Engineer: The binder covers a face of a NIPSNAP domain-containing protein from an Acidimicrobiia bacterium, where charged helices lie beside an exposed strand.

The target is: MNAQLRIYDIKPGMMEEFAAKVDEELLPIRLDHGFRRSGPWIVEESYQYVWIVHHDGQESFEEVDKRYYADPRRDEMSFNPMDYITRVDARMLTPIQ

The starting nanobody is: QVQLQESGGGLVQAGGSLRLSCAASGGSISRLIMAWFRQAPGKAREFAAGISSDGGSTDYEDSVKGRFTISRDNAKNTMYLQMNSLKPEDTAVYYCAAGIPIPGTVDKFRNSEYYWGKGTQVTVSS

Predicted starting complex, target first:
Amino acid sequence: MNAQLRIYDIKPGMMEEFAAKVDEELLPIRLDHGFRRSGPWIVEESYQYVWIVHHDGQESFEEVDKRYYADPRRDEMSFNPMDYITRVDARMLTPIQ
Amino acid sequence: QVQLQESGGGLVQAGGSLRLSCAASGGSISRLIMAWFRQAPGKAREFAAGISSDGGSTDYEDSVKGRFTISRDNAKNTMYLQMNSLKPEDTAVYYCAAGIPIPGTVDKFRNSEYYWGKGTQVTVSS
């Protein structure tokens, strides 16, 4: 099981719209590539969007993620995540069990 | 918010050179990673070269290593791609891209969110 923690700092006032657009447009593309999502969560103190991306297949997370970012449907979304996000942190996770 | 405009494309003979420029406006690139992607007819857009926000780290797709050199001038808000020893296989639309760096990794150019330029055509004749 491969998982990546993602933490996004979101521009003031844009969290609700960002979360909705991710659910409506970005997440379906991730699901088609075999990803699953945990969350999302909001850290209210710091105005951060937090989620975990899972991929359970045999191919490395990095290679599948590369194909996802190259998917032309990402150019067809009604929004650009860069218009919402001011900082990104992404860390690979290792399960304890 | 950041707008990117490529220039310097054109027609060149195999073995020749071109220098592409990417001018940014509407915001500074000094805190952004920058990259060049290219798209040949009928193919997906592919990573070609990337450069960290301070210029200290670069990465290249294997097919262009040793022939292409990415650079940036943050004071001029501009990125460059020097393309030498051009081959017909290098024919593509070249896109400038600007994105948020991800801490703790030097090789995330392919896995980033980007603002995209409009592209410039490079055609390499045999």

How do they meet?

Analyst: Mostly through CDR3. Numbering sequentially along each chain, binder I100 and I102 lie along the target's strand, N111 meets its helical D65 and Y69, and residues 113 to 115 hold the stretch from R74 to D83. Framework R45 pairs with target D75. All structures and binding changes here are computed predictions, unconfirmed by measurement.

Engineer: What does R110K+S112F do to the starting design?

Analyst: It is expected to hurt. Binder R110 rests against target K66 despite their like charges, and lysine gives up that contact. F112, like serine, only grazes target Y69, while binder N111 loses its hydrogen bond to D65.

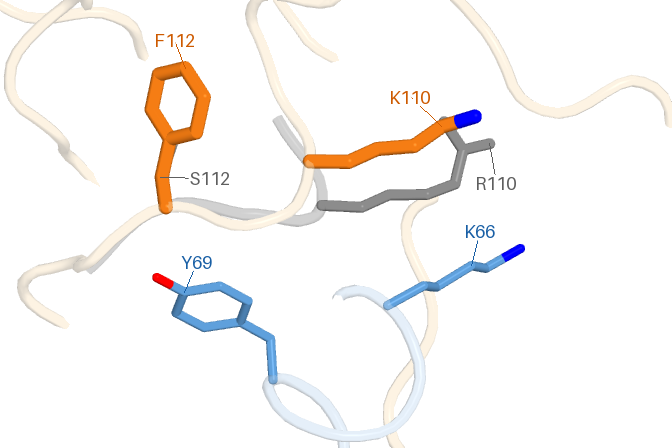
R110K+S112F near target K66 and Y69, with old side chains gray, new ones orange and target residues blue. Here and below, any dashes link polar atoms that lie close in one sampled model; some don't hold up in repeat predictions, and the text doesn't count them.

Engineer: And I100L+F109Y?

Analyst: This pair is expected to help, and becomes the running best. Leucine covers the same target residues as isoleucine: M82, I85, T86 and R87. Neither ring at binder 109 makes a lasting contact. Leucine's branching may fit better, but the contacts don't explain the gain.

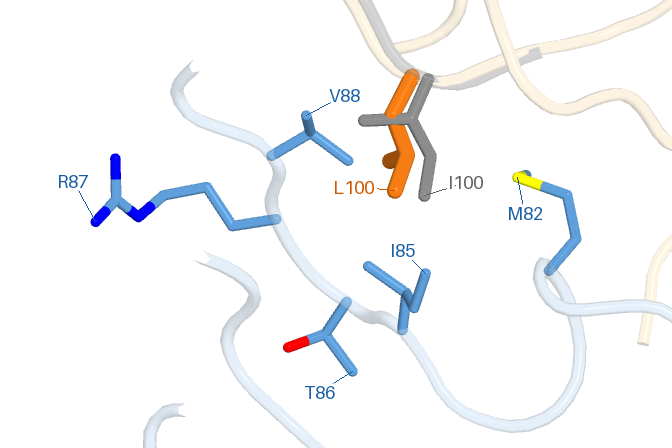
I100L beside target M82 and I85 to V88.

Engineer: What about L100P+S112A on that background?

Analyst: Expect it to hurt badly. Proline keeps only target M82, probably lacking leucine's reach toward the strand, and binder Y115 loses its hydrogen bond to D83. Position 112 still just brushes target Y69.

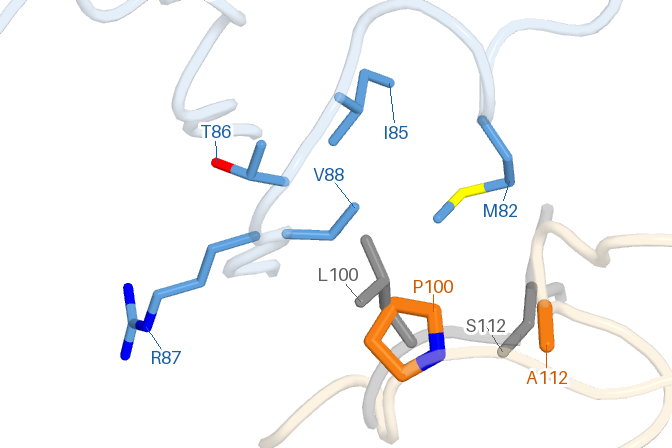
L100P+S112A with target M82 and I85 to V88.

Engineer: How does P103A+N111M fare?

Analyst: It is expected to hurt greatly. Alanine frees a backbone NH and gains a backbone hydrogen bond with target V88, plus contact with D89. Methionine keeps target Y69 but cannot replace asparagine's hydrogen bond to D65, which may outweigh that gain.

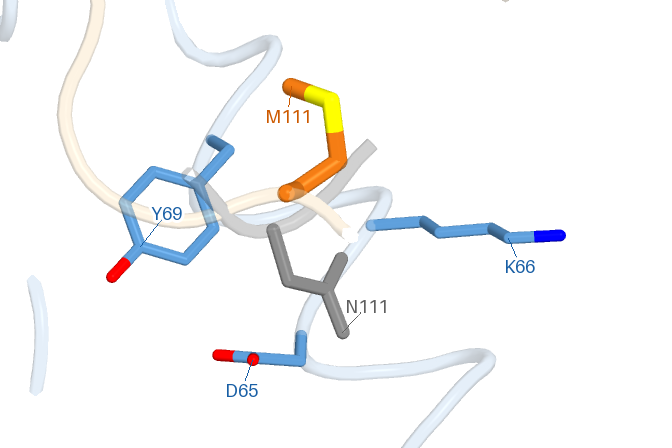
N111M beside target D65, K66 and Y69.

Engineer: I102L+E113M?

Analyst: That is expected to hurt severely, and no reliable bound arrangement emerges. In the running best, I102 sits on target V88 and A90, while E113 forms a salt bridge with R74 and lies against P81 and M82. Methionine has no charge to offer R74, a plausible cause.

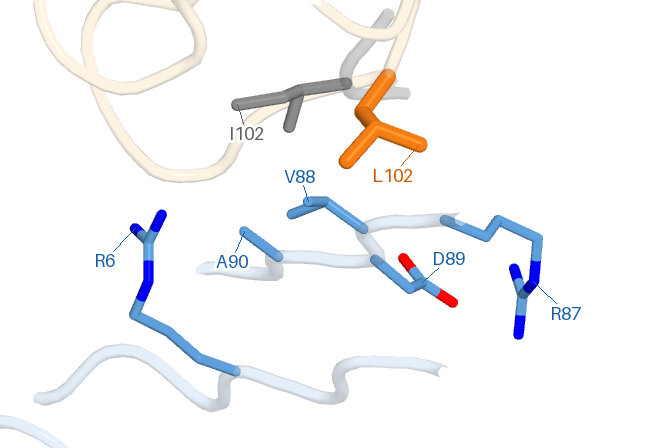
I102L laid onto the earlier design's pose, near target R6 and R87 to A90.

Engineer: What happens with N111T+Y114E?

Analyst: The pair is expected to hurt a great deal, leaving the binder's placement uncertain. Threonine may be too short to reproduce N111's bond to target D65. Y114 bonds to target N80 through its backbone, so any cost of glutamate there is harder to explain.

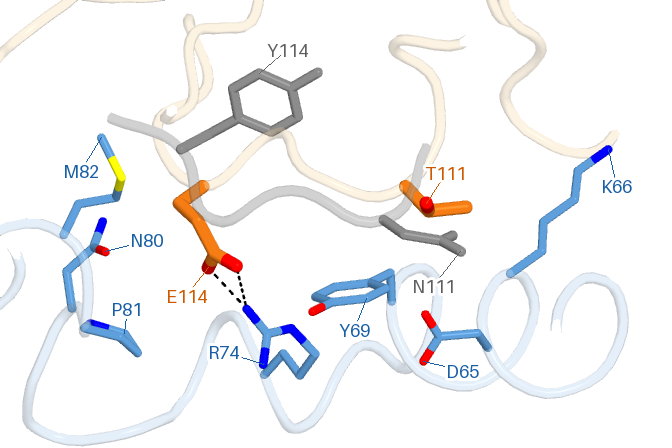
N111T+Y114E with target D65, K66, Y69, R74 and N80 to M82.

Engineer: And N111R+S112N?

Analyst: This candidate is expected to help and takes over as the running best. Arginine turns the hydrogen bond with target D65 into a salt bridge and stretches across E62, K66 and Y69. Binder D107 also gains a salt bridge with K66, while N112 only skims Y69 and R74. A long, positive side chain seems suited to this helix, though the mutations come together.

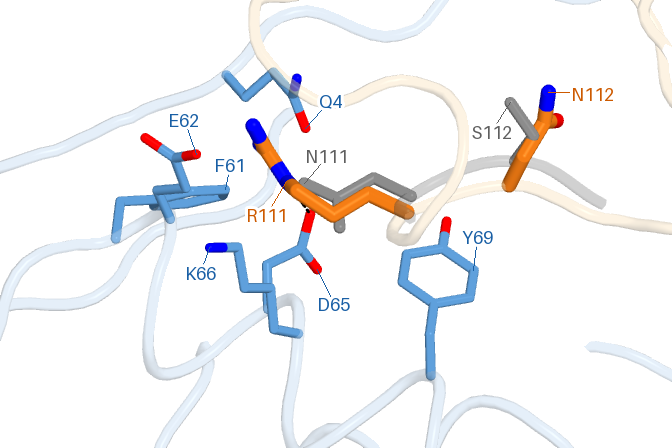
N111R+S112N with target Q4, F61, E62, D65, K66 and Y69.

Engineer: What does N112F+Y115F give?

Analyst: It is expected to hurt sharply, with no dependable pose. Y115 lies on target M82 and hydrogen-bonds to its backbone and to D83. Phenylalanine lacks the hydroxyl for such bonds, although added bulk at the peripheral binder position 112 may also contribute.

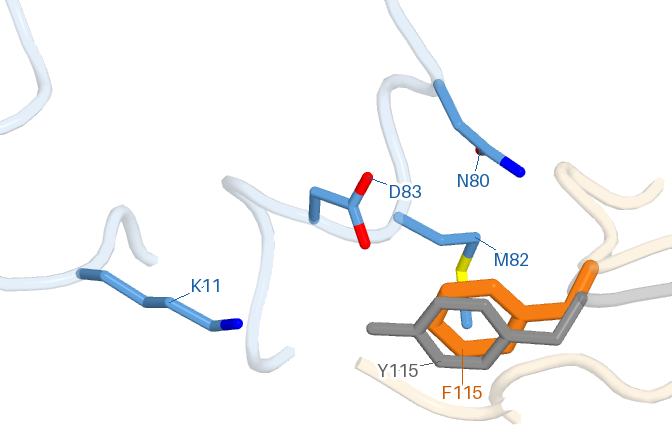
Y115F beside target K11, N80, M82 and D83.

Engineer: How about Y114S+Y115D?

Analyst: Expect this to hurt heavily; the complex cannot be modelled with confidence. Both binder rings go, including the one covering target M82. Aspartate would also put negative charge near target D83, where tyrosine offers a hydrogen bond.

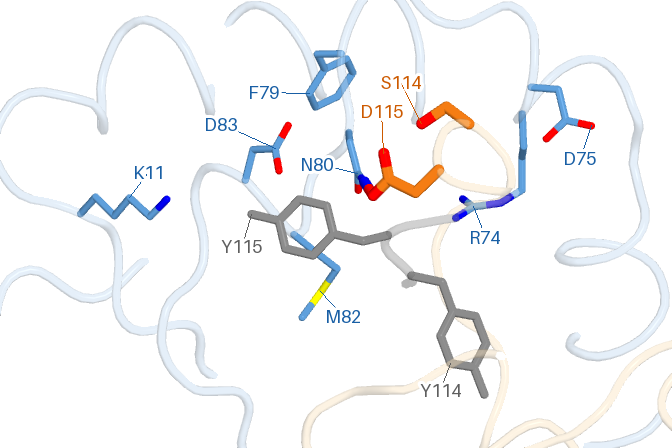
Y114S+Y115D with target K11, R74, D75, F79, N80, M82 and D83.

Engineer: And I102L+N112V?

Analyst: These are expected to hurt. Leucine keeps target V88 and A90, valine grazes Y69 but no longer R74, and binder Q1 picks up D83. The contacts leave the decline unexplained. Still, I102L allows a pose here, pointing toward E113M in the earlier pairing.

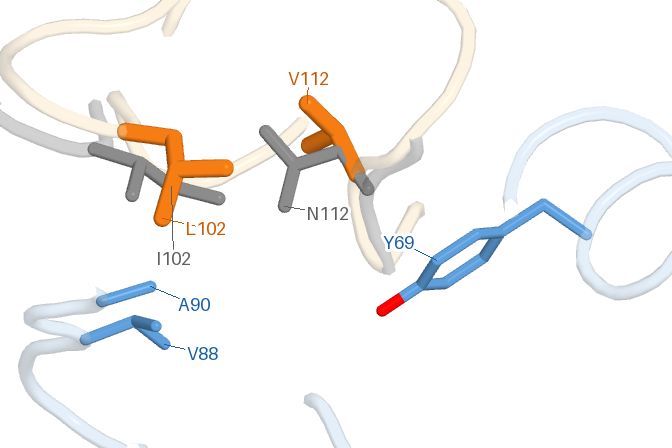
I102L+N112V near target Y69, V88 and A90.

Engineer: What about D107F+Y114F?

Analyst: The combination is expected to hurt considerably. F107 escapes aspartate's repulsion from target E62 but forfeits the K66 salt bridge, while F114 keeps the backbone bond to N80. The binder shifts: its P103 gains target Q4 and A90, but R45 loses D75, L100 loses T86 and I102 loses A90. Binder R31 also nears the like-charged R87.

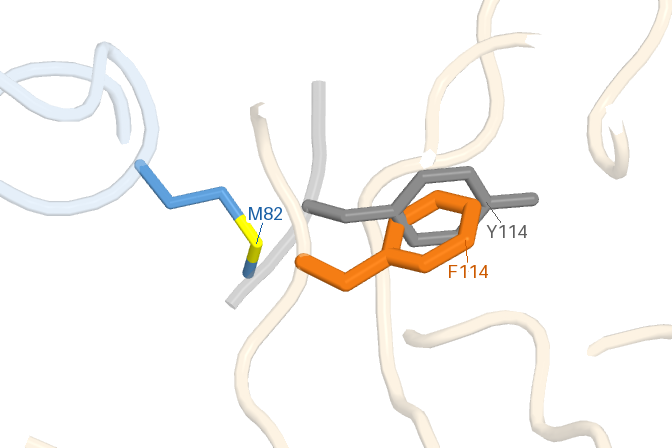
Y114F beside target M82.

Engineer: R110Y+E113D?

Analyst: Binding is expected to stay about the same, so the running best stands. Tyrosine rests on target K66 as arginine does, and aspartate preserves the R74 salt bridge and the contacts with P81 and M82. A shorter acid apparently can serve here.

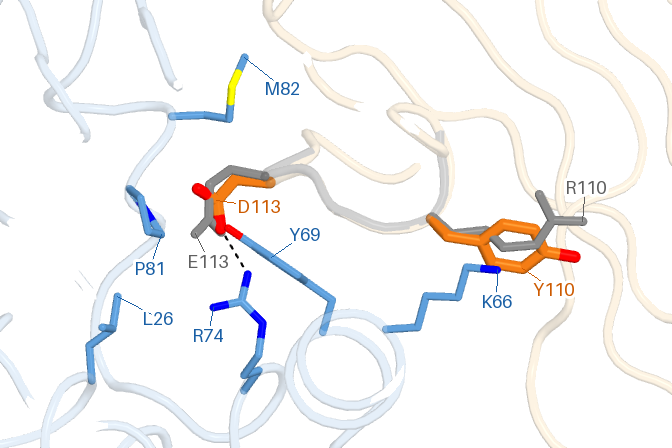
R110Y+E113D with target L26, K66, Y69, R74, P81 and M82.

Engineer: How does E113F+Y114G compare?

Analyst: It is expected to hurt badly, and yields no trustworthy pose. Phenylalanine cannot form the salt bridge with target R74, and glycine may loosen the binder backbone that bonds to N80.

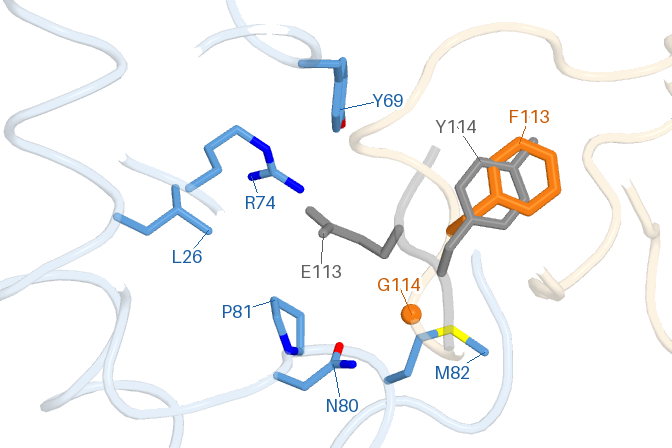
E113F+Y114G laid onto the earlier design's pose, with target L26, Y69, R74 and N80 to M82.

Engineer: And K108P+E113D?

Analyst: Expect it to hurt greatly. D113 keeps target R74 but trades P81 and M82 for Y69. Binder V106 gains E62 and N112 bonds to Y69's backbone, yet R45 loses D75, R110 loses K66 and R111 loses E62. Neither residue at 108 holds the target, but since E113D is tolerated alongside R110Y, proline may be distorting the loop.

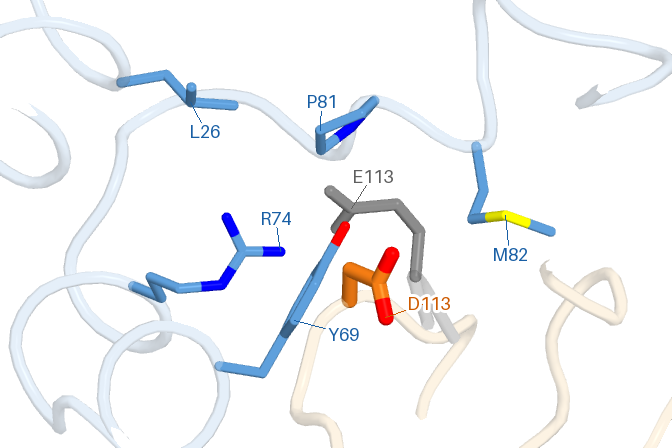
E113D with target L26, Y69, R74, P81 and M82.

Engineer: What does G99F+Y115R do?

Analyst: It is expected to hurt severely, with no convincing placement. G99 only brushes target M82, and a ring may crowd that spot. Arginine could in principle pair with target D83, but probably cannot copy tyrosine's fit against M82.

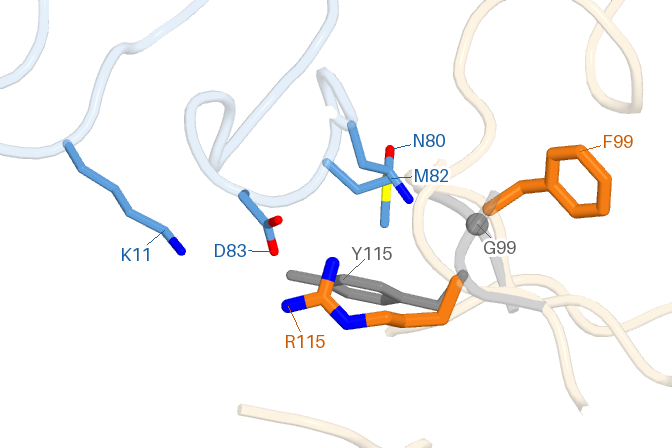
G99F+Y115R laid onto the earlier design's pose, near target K11, N80, M82 and D83.

Engineer: P103W+E113M?

Analyst: These are expected to hurt a great deal, and the pose is unresolved. Bulky tryptophan replaces a proline that skims target V88 and A90, while methionine again removes the acid facing R74. Either could be responsible.

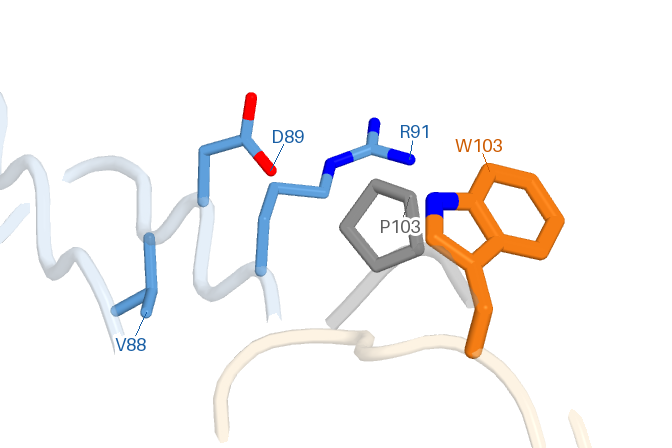
P103W laid onto the earlier design's pose, beside target V88, D89 and R91.

Engineer: What about R111Y+Y114A?

Analyst: That candidate is expected to hurt. Tyrosine keeps target K66 and Y69 but loses E62 and the D65 salt bridge. Binder D107 also loses its salt bridge to K66, though N112 gains a hydrogen bond to Y69. A114 retains the backbone bond to target N80, so that bond needs no ring.

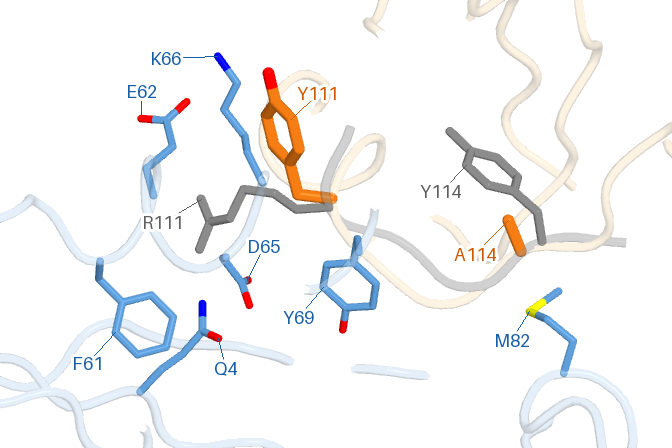
R111Y+Y114A with target Q4, F61, E62, D65, K66, Y69 and M82.

Engineer: And L100G+E113L?

Analyst: The pair is expected to hurt sharply, and no credible pose remains. Glycine removes the side chain spanning target M82 and I85 to V88, and leucine at 113 leaves R74 without its acidic partner.

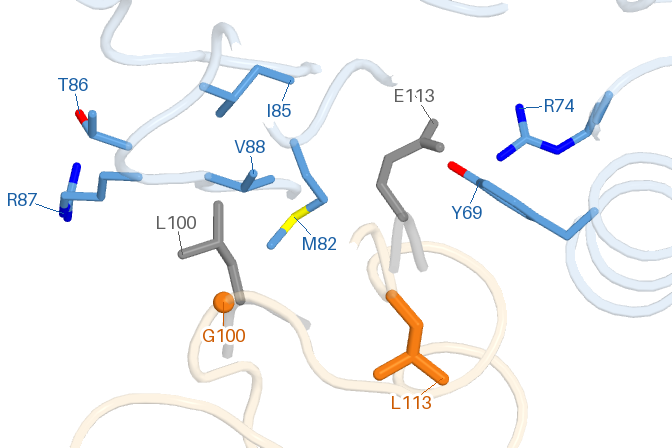
L100G+E113L laid onto the earlier design's pose, with target Y69, R74, M82 and I85 to V88.

Engineer: How does V106K+K108I fare?

Analyst: It is expected to help, and becomes the running best. Valine hardly reaches target E62, whereas lysine lies against it. Positive charge plausibly suits that acidic spot, although no salt bridge appears. I108, like the lysine it replaces, has no lasting contact, so its share is unclear.

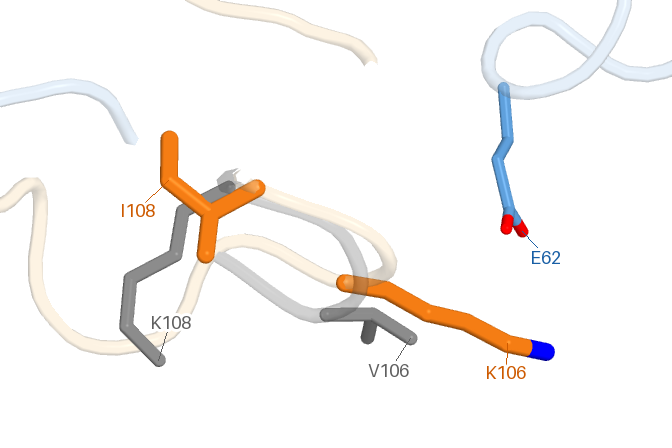
V106K+K108I near target E62.

Engineer: Which design is best overall?

Analyst: That one, carrying I100L+V106K+K108I+F109Y+N111R+S112N. It is predicted to bind far better than the start, with a confidently modelled interface.

Its sequence is: QVQLQESGGGLVQAGGSLRLSCAASGGSISRLIMAWFRQAPGKAREFAAGISSDGGSTDYEDSVKGRFTISRDNAKNTMYLQMNSLKPEDTAVYYCAAGLPIPGTKDIYRRNEYYWGKGTQVTVSS

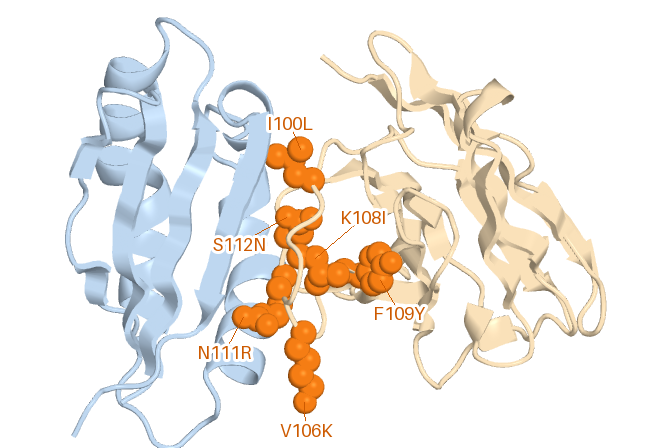
The whole final complex, with the target pale blue, the binder pale orange and side chains that differ from the start as orange spheres.

Engineer: So what does this target want from a binder?

Analyst: Bearing in mind that every mutation comes paired, the predictions favor branched hydrophobic side chains along the target's strand: leucine at binder 100 and isoleucine at 102. Against the helix carrying target E62, D65 and K66, they favor mixed charges: lysine at binder 106, aspartate at 107 and arginine at 111. They also favor an acid at 113 for target R74, a backbone at 114 placed to bond with N80, and tyrosine at 115 for M82 and D83, with framework R45 still meeting D75.

They argue against uncharged residues at binder 113, replacing Y115, glycine or proline at 100, proline at 108, and side chains at 111 that abandon target D65.